User: The site on this target, the UPF0033 domain-containing protein from Bacteria, poses a mixed problem. Greasy methionine, valine, proline and tryptophan side chains lie among lysines, serines and a glutamine, mostly on helices. A binder has to cover the first group without stranding the second. All structures and changes in binding here are computed predictions, not measurements. These are the starting sequences.
Target (possibly one domain of the protein): MSDITPDLELDLRGLLCPMPMVKVSQNISSVPVGGVIRAIATDAGAMADIPAWAKSTGNELLQAEQVDSEYVFLVKRVK
Starting nanobody: QVQLQESGGGLVQAGGSLRLSCAASAAISSMDFIGWYRQAPGKERAAAAAAFFNGETFAADSVKGRFTISRDNAKNTVYLQMNSLKPEDTAVYYCAAVLDVETNDLYWGQGTQVTVSS

Here is the predicted structure of the unmutated complex.
Amino acid sequence: MSDITPDLELDLRGLLCPMPMVKVSQNISSVPVGGVIRAIATDAGAMADIPAWAKSTGNELLQAEQVDSEYVFLVKRVK
Amino acid sequence: QVQLQESGGGLVQAGGSLRLSCAASAAISSMDFIGWYRQAPGKERAAAAAAFFNGETFAADSVKGRFTISRDNAKNTVYLQMNSLKPEDTAVYYCAAVLDVETNDLYWGQGTQVTVSS
Repeated sequence: MSDITPDLELDLRGLLCPMPMVKVSQNISSVPVGGVIRAIATDAGAMADIPAWAKSTGNELLQAEQVDSEYVFLVKRVK
Repeated sequence: QVQLQESGGGLVQAGGSLRLSCAASAAISSMDFIGWYRQAPGKERAAAAAAFFNGETFAADSVKGRFTISRDNAKNTVYLQMNSLKPEDTAVYYCAAVLDVETNDLYWGQGTQVTVSS
């Protein structure tokens, strides 16, 4: 488990694609550069969407892991 | 309600090109997200390319460099230019739009079939 303290936590459980990715994208500008969002989702599509979004937009995916039926992401704002 | 109508799908040989269109019944310039998803036989629906409110675009690794998303705000239409098509691009392509992320205002089109023959 990461020791990183997020600047913003997003509860995205129950949301279906593309909503988890869109909410992360919408909120990344709300943290300072270098800041971290922690997001929790239950739709398996988030494991494809969020990493692809981070790579394409130049943000850093610090962690993406499955814990039981939940998917936990740590995303760092780079710019 | 917003309606999304895809068109431009069809049968194409590997190496060929297609341009998909997604016509929206509302202004796409006010949407938080609009993009293209695809679902291949036996697979889950996955993002191909998208545009966000701030103008940034995104493309999945499997299509990067080959697919380009663009939009015409005056026509309320989003396009997916698909070049260098491969048989693995065969899928139903769906347009998805989020009008307002704060209210979970999400819409999907009916899909358009793209079939790439070898």
How does the nanobody meet the target at the outset?

Advisor: Numbering simply runs along each chain as shown. In the starting model, binder Phe33 (CDR1), Phe52 and Phe58 (both CDR2) cover target Pro18, Met21, Val22 and Trp53. From CDR3, binder Val98, Val101, Asn104 and Leu106 gather around target Met19. Polar contacts frame this core: binder Asp32 hydrogen-bonds to target Gln26, Tyr37 to target Asp49, and Asp61 forms a salt bridge with target Lys55.

User: Start in CDR3. Rate V98F on predicted binding: helps, hurts, or neutral?

Advisor: Hurts, by prediction, so the starting nanobody remains the best design so far. Binder Val98 packs against target Met19. With Phe98 the modelled complex is too uncertain to read contacts from. A likely reason is size: the ring may need more room than this spot offers.

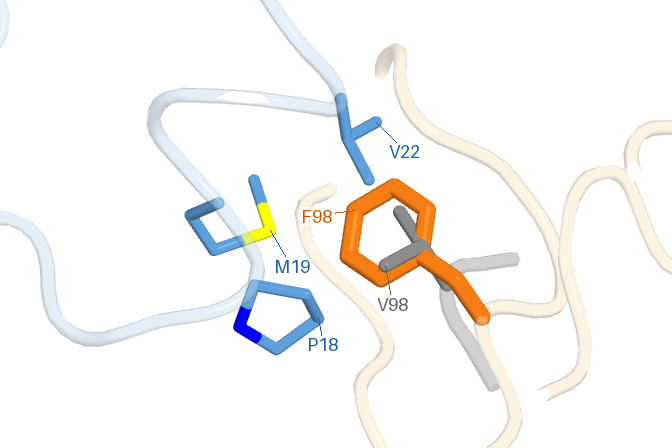
V98F in close-up, with the old side chain gray, the new one orange, and target Pro18, Met19 and Val22 blue. Each close-up shows one of several predicted models, with close polar atoms joined by dashes; the description keeps to bonds found in a majority of the models.

User: What happens to predicted affinity for the target when F52L is introduced into CDR2?

Advisor: Predicted affinity holds steady, and the swap isn't carried forward. Binder Phe52 touches target Met21, Ser25 and Trp53, whereas Leu52 keeps only Ser25. Nearby, binder Phe53 gains contact with target Ser25, and Glu56 with target Thr57. Those gains may offset the loss of the ring.

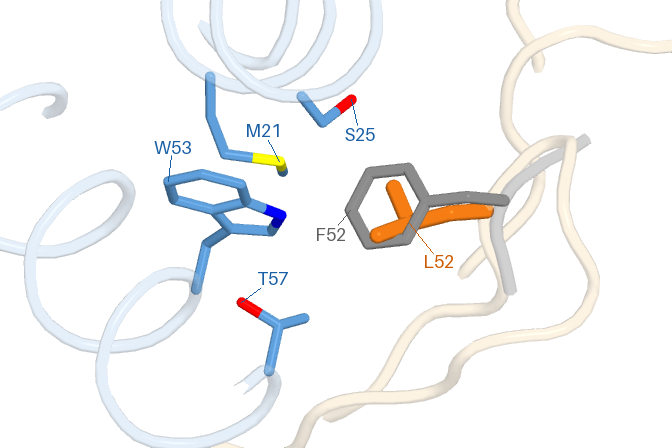
F52L beside target Met21, Ser25, Trp53 and Thr57.

User: Back to position 98. Does V98M make this a weaker binder of the target, as predicted?

Advisor: Yes, weaker, and the best design so far is unchanged. The valine's contact with target Met19 can't be traced in the mutant, because the prediction doesn't settle on a reliable arrangement. Methionine is longer than valine, so excess size is again a plausible reason.

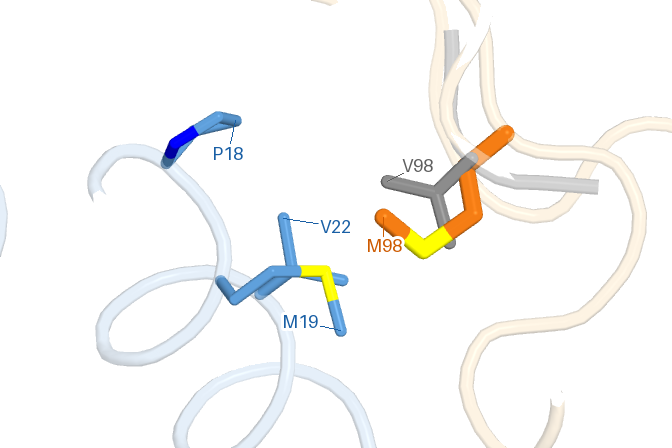
V98M beside target Pro18, Met19 and Val22.

User: And the smaller option, V98A: does it weaken predicted binding?

Advisor: No, predicted binding looks unaffected, and the swap is set aside. Ala98 still packs against target Met19, as Val98 does. Elsewhere, binder Phe58 loses target Met21 and Asn104 loses Met19, while Phe52 reaches target Val22 and Glu102 forms a salt bridge with target Lys23. A small side chain seems to be enough here.

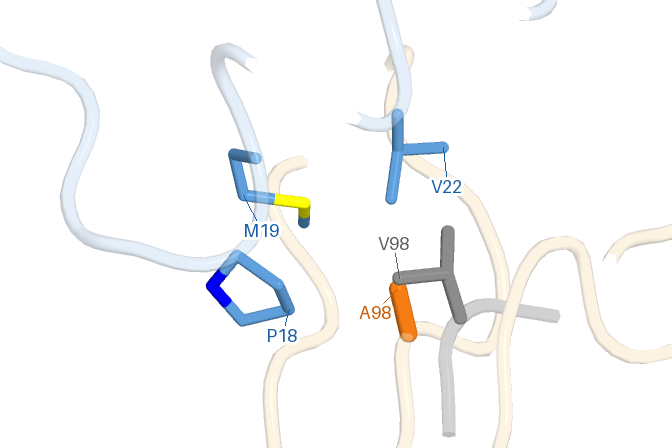
V98A beside target Pro18, Met19 and Val22.

User: Over to CDR1. How's predicted binding affected by D32R?

Advisor: It isn't, really, and the best design so far stays put. Binder Asp32 hydrogen-bonds to target Gln26; Arg32 finds no lasting partner on the target. Binder Phe58 also loses target Met21, and Val101 loses Met19 and Val22, with only a Glu56 contact to target Thr57 gained. The contacts alone would suggest a loss, so they don't explain the flat result.

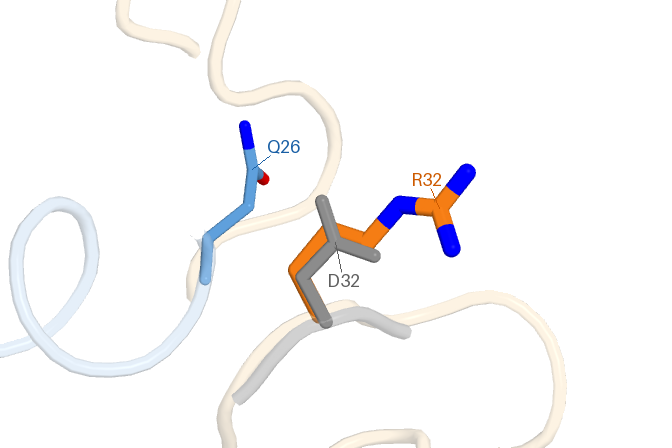
D32R beside target Gln26.

User: One mutant combines F33I in CDR1 with F52Y in CDR2. Rate F33I plus F52Y on predicted binding: helps, hurts, or neutral?

Advisor: Hurts, by prediction, and neither swap is kept. Binder Phe33 packs on target Pro18, Met21 and Val22, and Phe52 on target Met21, Ser25 and Trp53. In the mutant, neither replacement can be placed reliably. Isoleucine gives up an aromatic ring and tyrosine adds a polar group, either of which could disturb a greasy contact, but the pair can't say which matters.

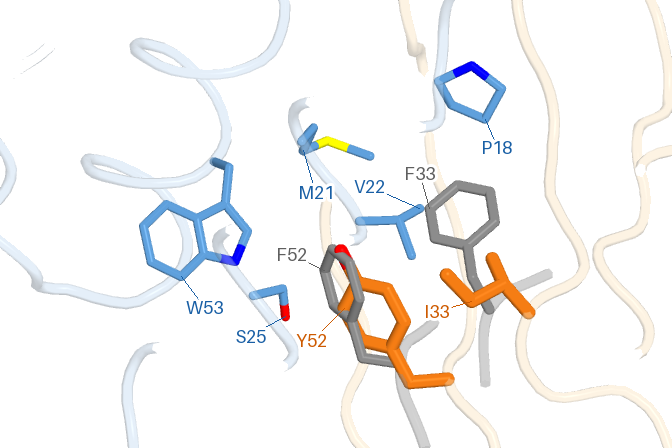
F33I and F52Y beside target Pro18, Met21, Val22, Ser25 and Trp53.

User: What happens to predicted affinity when L106G is introduced into CDR3?

Advisor: Predicted affinity rises, and this mutant becomes the best design so far. Binder Leu106 packs on target Pro18 and Met19; Gly106 only grazes Met19. In exchange, binder Asn104 packs on target Leu15 and hydrogen-bonds to target Lys23, and Trp108 hydrogen-bonds to the backbone of target Cys17. Phe58 loses target Met21, while Val101 and Asn104 lose Met19. Removing the leucine's bulk may let its neighbors settle into better contacts.

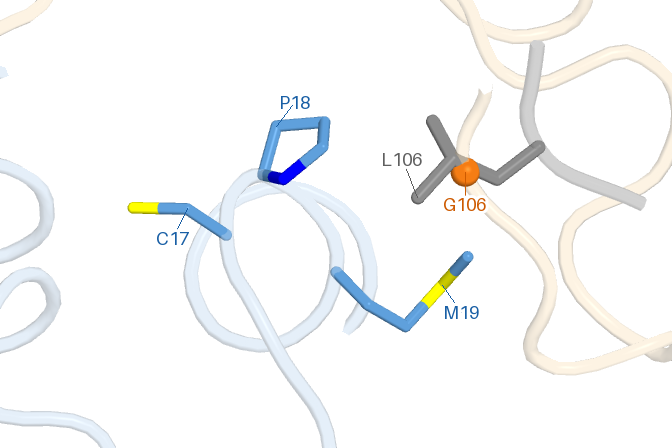
L106G beside target Cys17, Pro18 and Met19.

User: With Gly106 in place, F58K in CDR2 is paired with V98I in CDR3. Does F58K plus V98I make this a weaker binder, as predicted?

Advisor: Yes, far weaker, so both swaps are dropped. Binder Phe58 packs on target Ala52, Trp53 and Ser56, and Val98 on target Met19. Neither new side chain has a dependable position in the model. Lysine's charge suits a greasy contact poorly, and isoleucine is bulkier than valine, but their shares can't be separated.

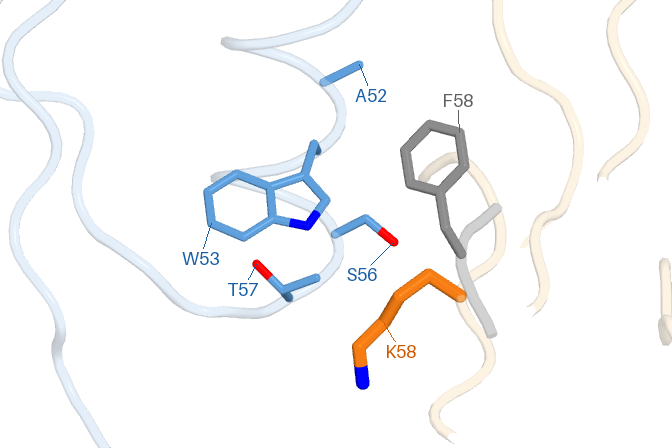
F58K beside target Ala52, Trp53, Ser56 and Thr57.

User: V98F comes round again, now on the Gly106 design. Does V98F weaken predicted binding?

Advisor: Yes, it does, and by a large margin, so the best design so far is kept. Val98 still packs on target Met19 beforehand, and once more Phe98 leaves the predicted complex unsettled. Shrinking position 106 evidently doesn't make the larger ring acceptable at 98, which fits the idea that space is limited there.

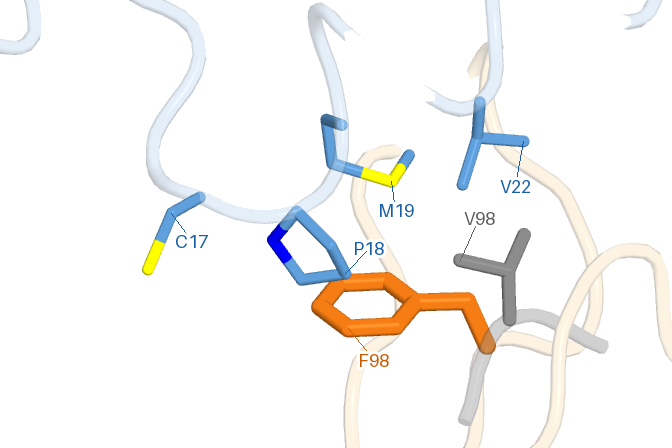
V98F on the Gly106 design, beside target Cys17, Pro18, Met19 and Val22.

User: How's predicted binding affected by F58L and V98F together?

Advisor: Negatively, and strongly so; neither swap is carried forward. Phe58's contacts with target Ala52, Trp53 and Ser56, and Val98's with target Met19, have no trustworthy counterparts in the mutant. V98F alone is also predicted to be far worse, so it could account for the drop. This pair therefore says little about leucine at 58.

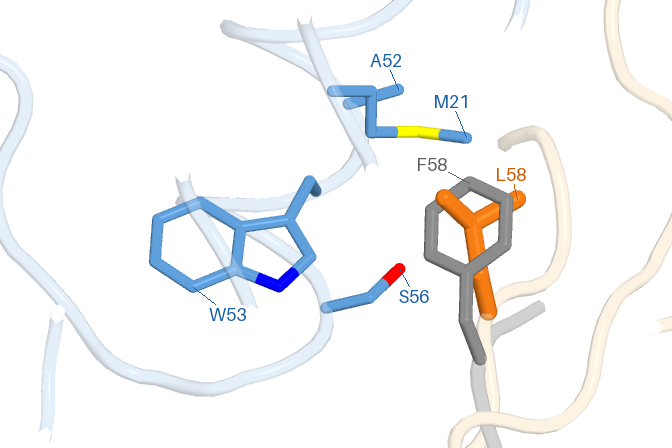
F58L beside target Met21, Ala52, Trp53 and Ser56.

User: Rate D105E, in CDR3, on predicted binding: helps, hurts, or neutral?

Advisor: Neutral, by prediction, and the best design so far doesn't change. Binder Asp105 makes only marginal contact with target Met19, and Glu105 does the same. The swap keeps the negative charge and lengthens the side chain slightly, at a position with little role in the interface.

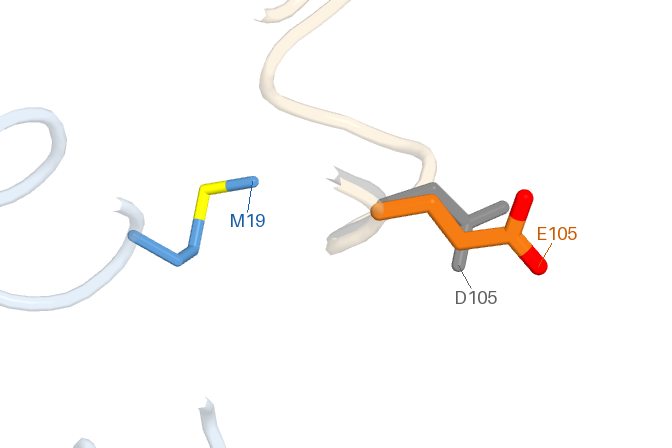
D105E beside target Met19.

User: What happens to predicted affinity when F33P in CDR1 and F53Y in CDR2 are introduced together?

Advisor: Predicted affinity falls sharply, and both swaps are rejected. Binder Phe33 covers target Pro18, Met21 and Val22, while Phe53 packs on target Gln26. The mutant's model is too unsure to show what replaces them. Proline lacks the aromatic ring and also stiffens the backbone, so it's a reasonable suspect, though the pair doesn't isolate it.

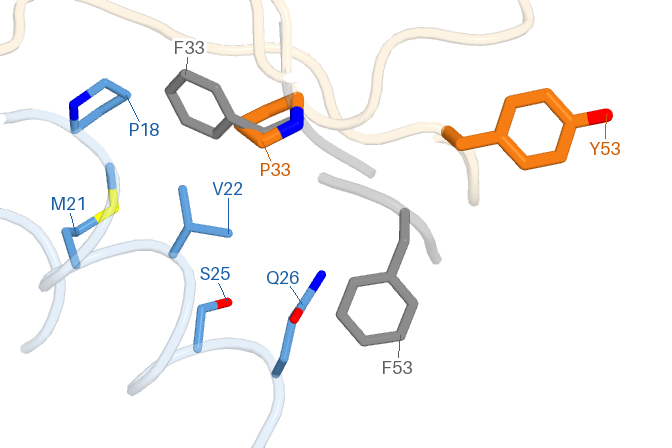
F33P and F53Y beside target Pro18, Met21, Val22, Ser25 and Gln26.

User: Now F58L by itself. Does it make this a weaker binder of the target, as predicted?

Advisor: No, a stronger one, and it becomes the best design so far, alongside Gly106. Leu58 packs on the same target residues as Phe58: Ala52, Trp53 and Ser56. The smaller greasy side chain evidently suffices, but matching contacts don't show why it should be better.

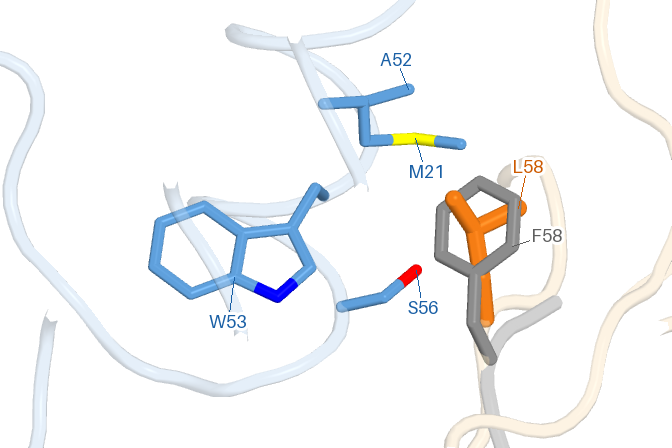
F58L as a single swap, beside target Met21, Ala52, Trp53 and Ser56.

User: Next, F52I in CDR2 with V101L in CDR3. Does F52I plus V101L weaken predicted binding?

Advisor: Yes, it does, by a wide margin, so neither is kept. Binder Phe52 packs on target Met21, Ser25 and Trp53. Val101 touches target Val22, Lys23 and Gln26, and its backbone hydrogen-bonds to Lys23. None of this can be followed with confidence in the mutant. Losing the ring at 52 or adding bulk at 101 could be to blame.

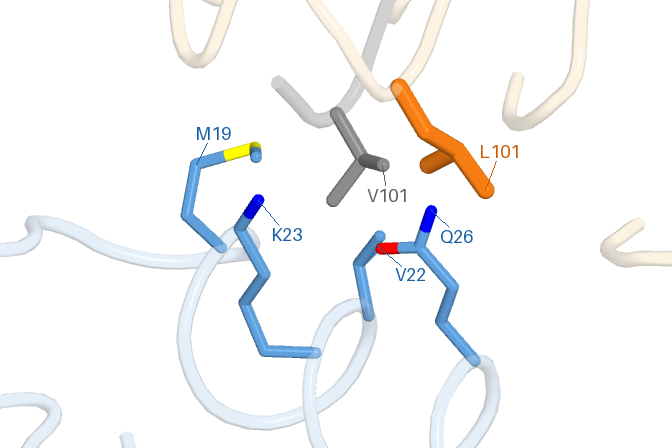
V101L beside target Met19, Val22, Lys23 and Gln26.

User: How's predicted binding affected by F52I with A59Q, both in CDR2?

Advisor: Negatively, with a large predicted drop, and the best design so far stands. Ile52 has no stable contact where Phe52 met target Met21, Ser25 and Trp53. Gln59 loses the hydrogen bond that Ala59's backbone makes to target Ser56. A new salt bridge between binder Arg45 and target Asp43 doesn't appear to compensate. The two swaps' effects can't be told apart.

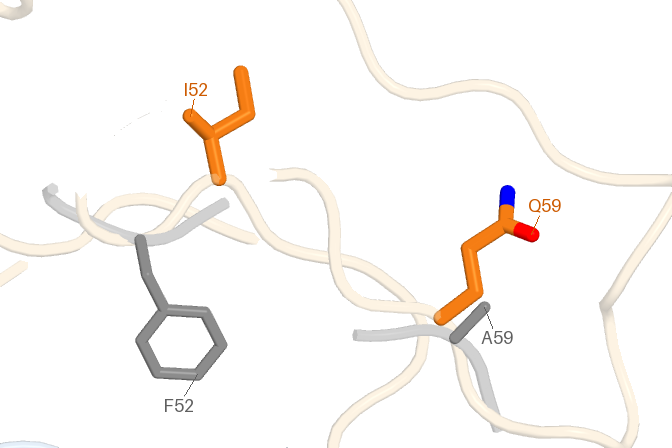
F52I and A59Q, with the old binder laid onto the new pose and no target residue close enough to be drawn.

User: Rate F52M alone on predicted binding: helps, hurts, or neutral?

Advisor: Hurts, by prediction, and badly, so Phe52 stays. It packs on target Met21, Ser25 and Trp53, while Met52 loses Met21 and just brushes the other two. Binder Val98 picks up target Pro18, but Tyr37 loses target Cys17 and Glu56 loses target Thr57. Methionine is greasy but not aromatic, so it may cover this patch less well.

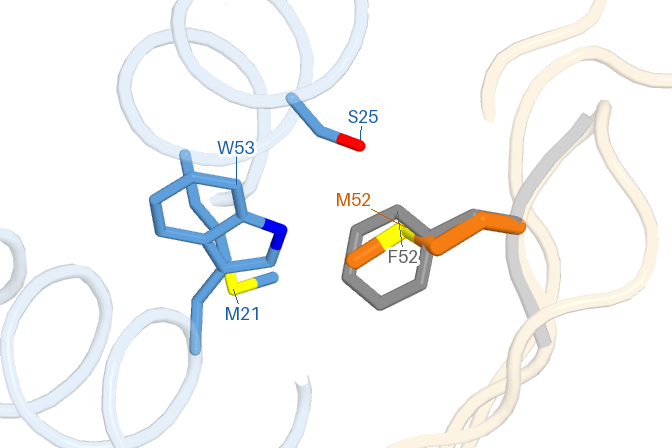
F52M beside target Met21, Ser25 and Trp53.

User: What happens to predicted affinity when F53G and T57I are introduced together into CDR2?

Advisor: Predicted affinity rises, and both swaps join the best design so far. Phe53's contact with target Gln26 disappears. Binder Thr57 barely meets the target, whereas Ile57's backbone hydrogen-bonds to target Ser56. Binder Asn54 and Glu56 gain hydrogen bonds to target Ser25. Against that, Leu58 loses target Ala52, and Val101 loses Gln26 and its backbone bond to Lys23. The new polar contacts may outweigh these losses, but the swaps' separate contributions are unknown.

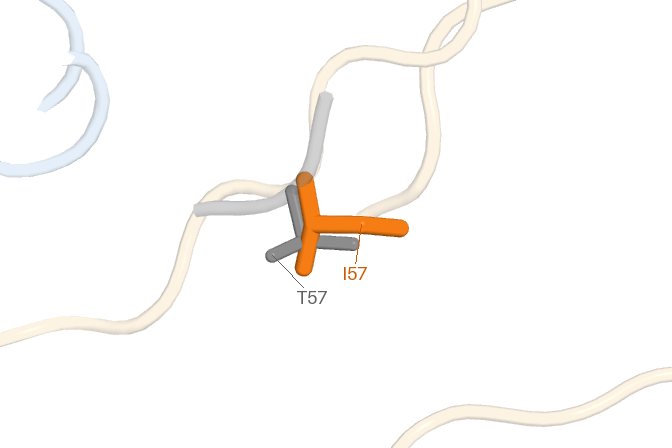
T57I in close-up, with no target residue near enough to be drawn.

User: On that design, does F33Y plus F52M make a weaker binder, as predicted?

Advisor: Yes, far weaker, and neither swap is adopted. Tyr33 keeps Phe33's contacts with target Pro18, Met21 and Val22. Met52 keeps only Val22, losing Met21, Ser25 and Trp53, and binder Asn54 loses its hydrogen bonds to target Ser25. Asn104 regains target Leu15 and Lys23, without rescuing the prediction. The contacts point toward position 52, though the pair can't prove it.

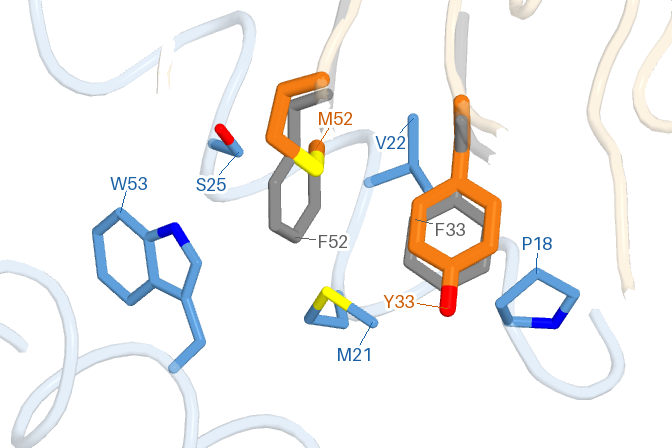
F33Y and F52M beside target Pro18, Met21, Val22, Ser25 and Trp53.

User: Which design stands as the overall best?

Advisor: The one carrying L106G, F58L, F53G and T57I, predicted to bind far better than the start.
Best design: QVQLQESGGGLVQAGGSLRLSCAASAAISSMDFIGWYRQAPGKERAAAAAAFGNGEILAADSVKGRFTISRDNAKNTVYLQMNSLKPEDTAVYYCAAVLDVETNDGYWGQGTQVTVSS

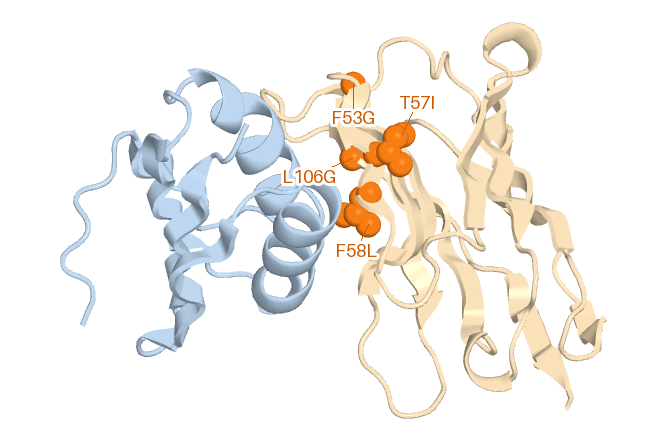
The whole final complex, with the target pale blue, the binder pale orange, and the side chains that differ from the start shown as orange spheres.

User: So what does this target want from a binder?

Advisor: The predictions favor a greasy core that fits closely without being overfilled. At binder position 52, phenylalanine is the safest choice, across target Met21, Val22, Ser25 and Trp53. Leucine looked neutral in the starting design, but methionine alone was far worse later, and isoleucine and tyrosine failed only in pairs. Phenylalanine at 33 suits target Pro18, Met21 and Val22, though its replacements were never tested alone.

Other positions favor less bulk. Leucine is preferred to phenylalanine at 58, and glycine to leucine at 106. Position 98, against target Met19, accepts valine or alanine; phenylalanine and methionine are best avoided, and isoleucine is doubtful.

Around that core, polar partners are worth keeping. In the final model, binder Asn54 and Glu56 serve target Ser25, Glu102 pairs with target Lys23, Asp61 with target Lys55, and Tyr37 with target Asp49. None of these five was itself swapped, so their importance is inferred. Gly53 and Ile57 are favored as a pair. Not every polar contact counts equally: losing Asp32's bond to target Gln26 made no clear predicted difference.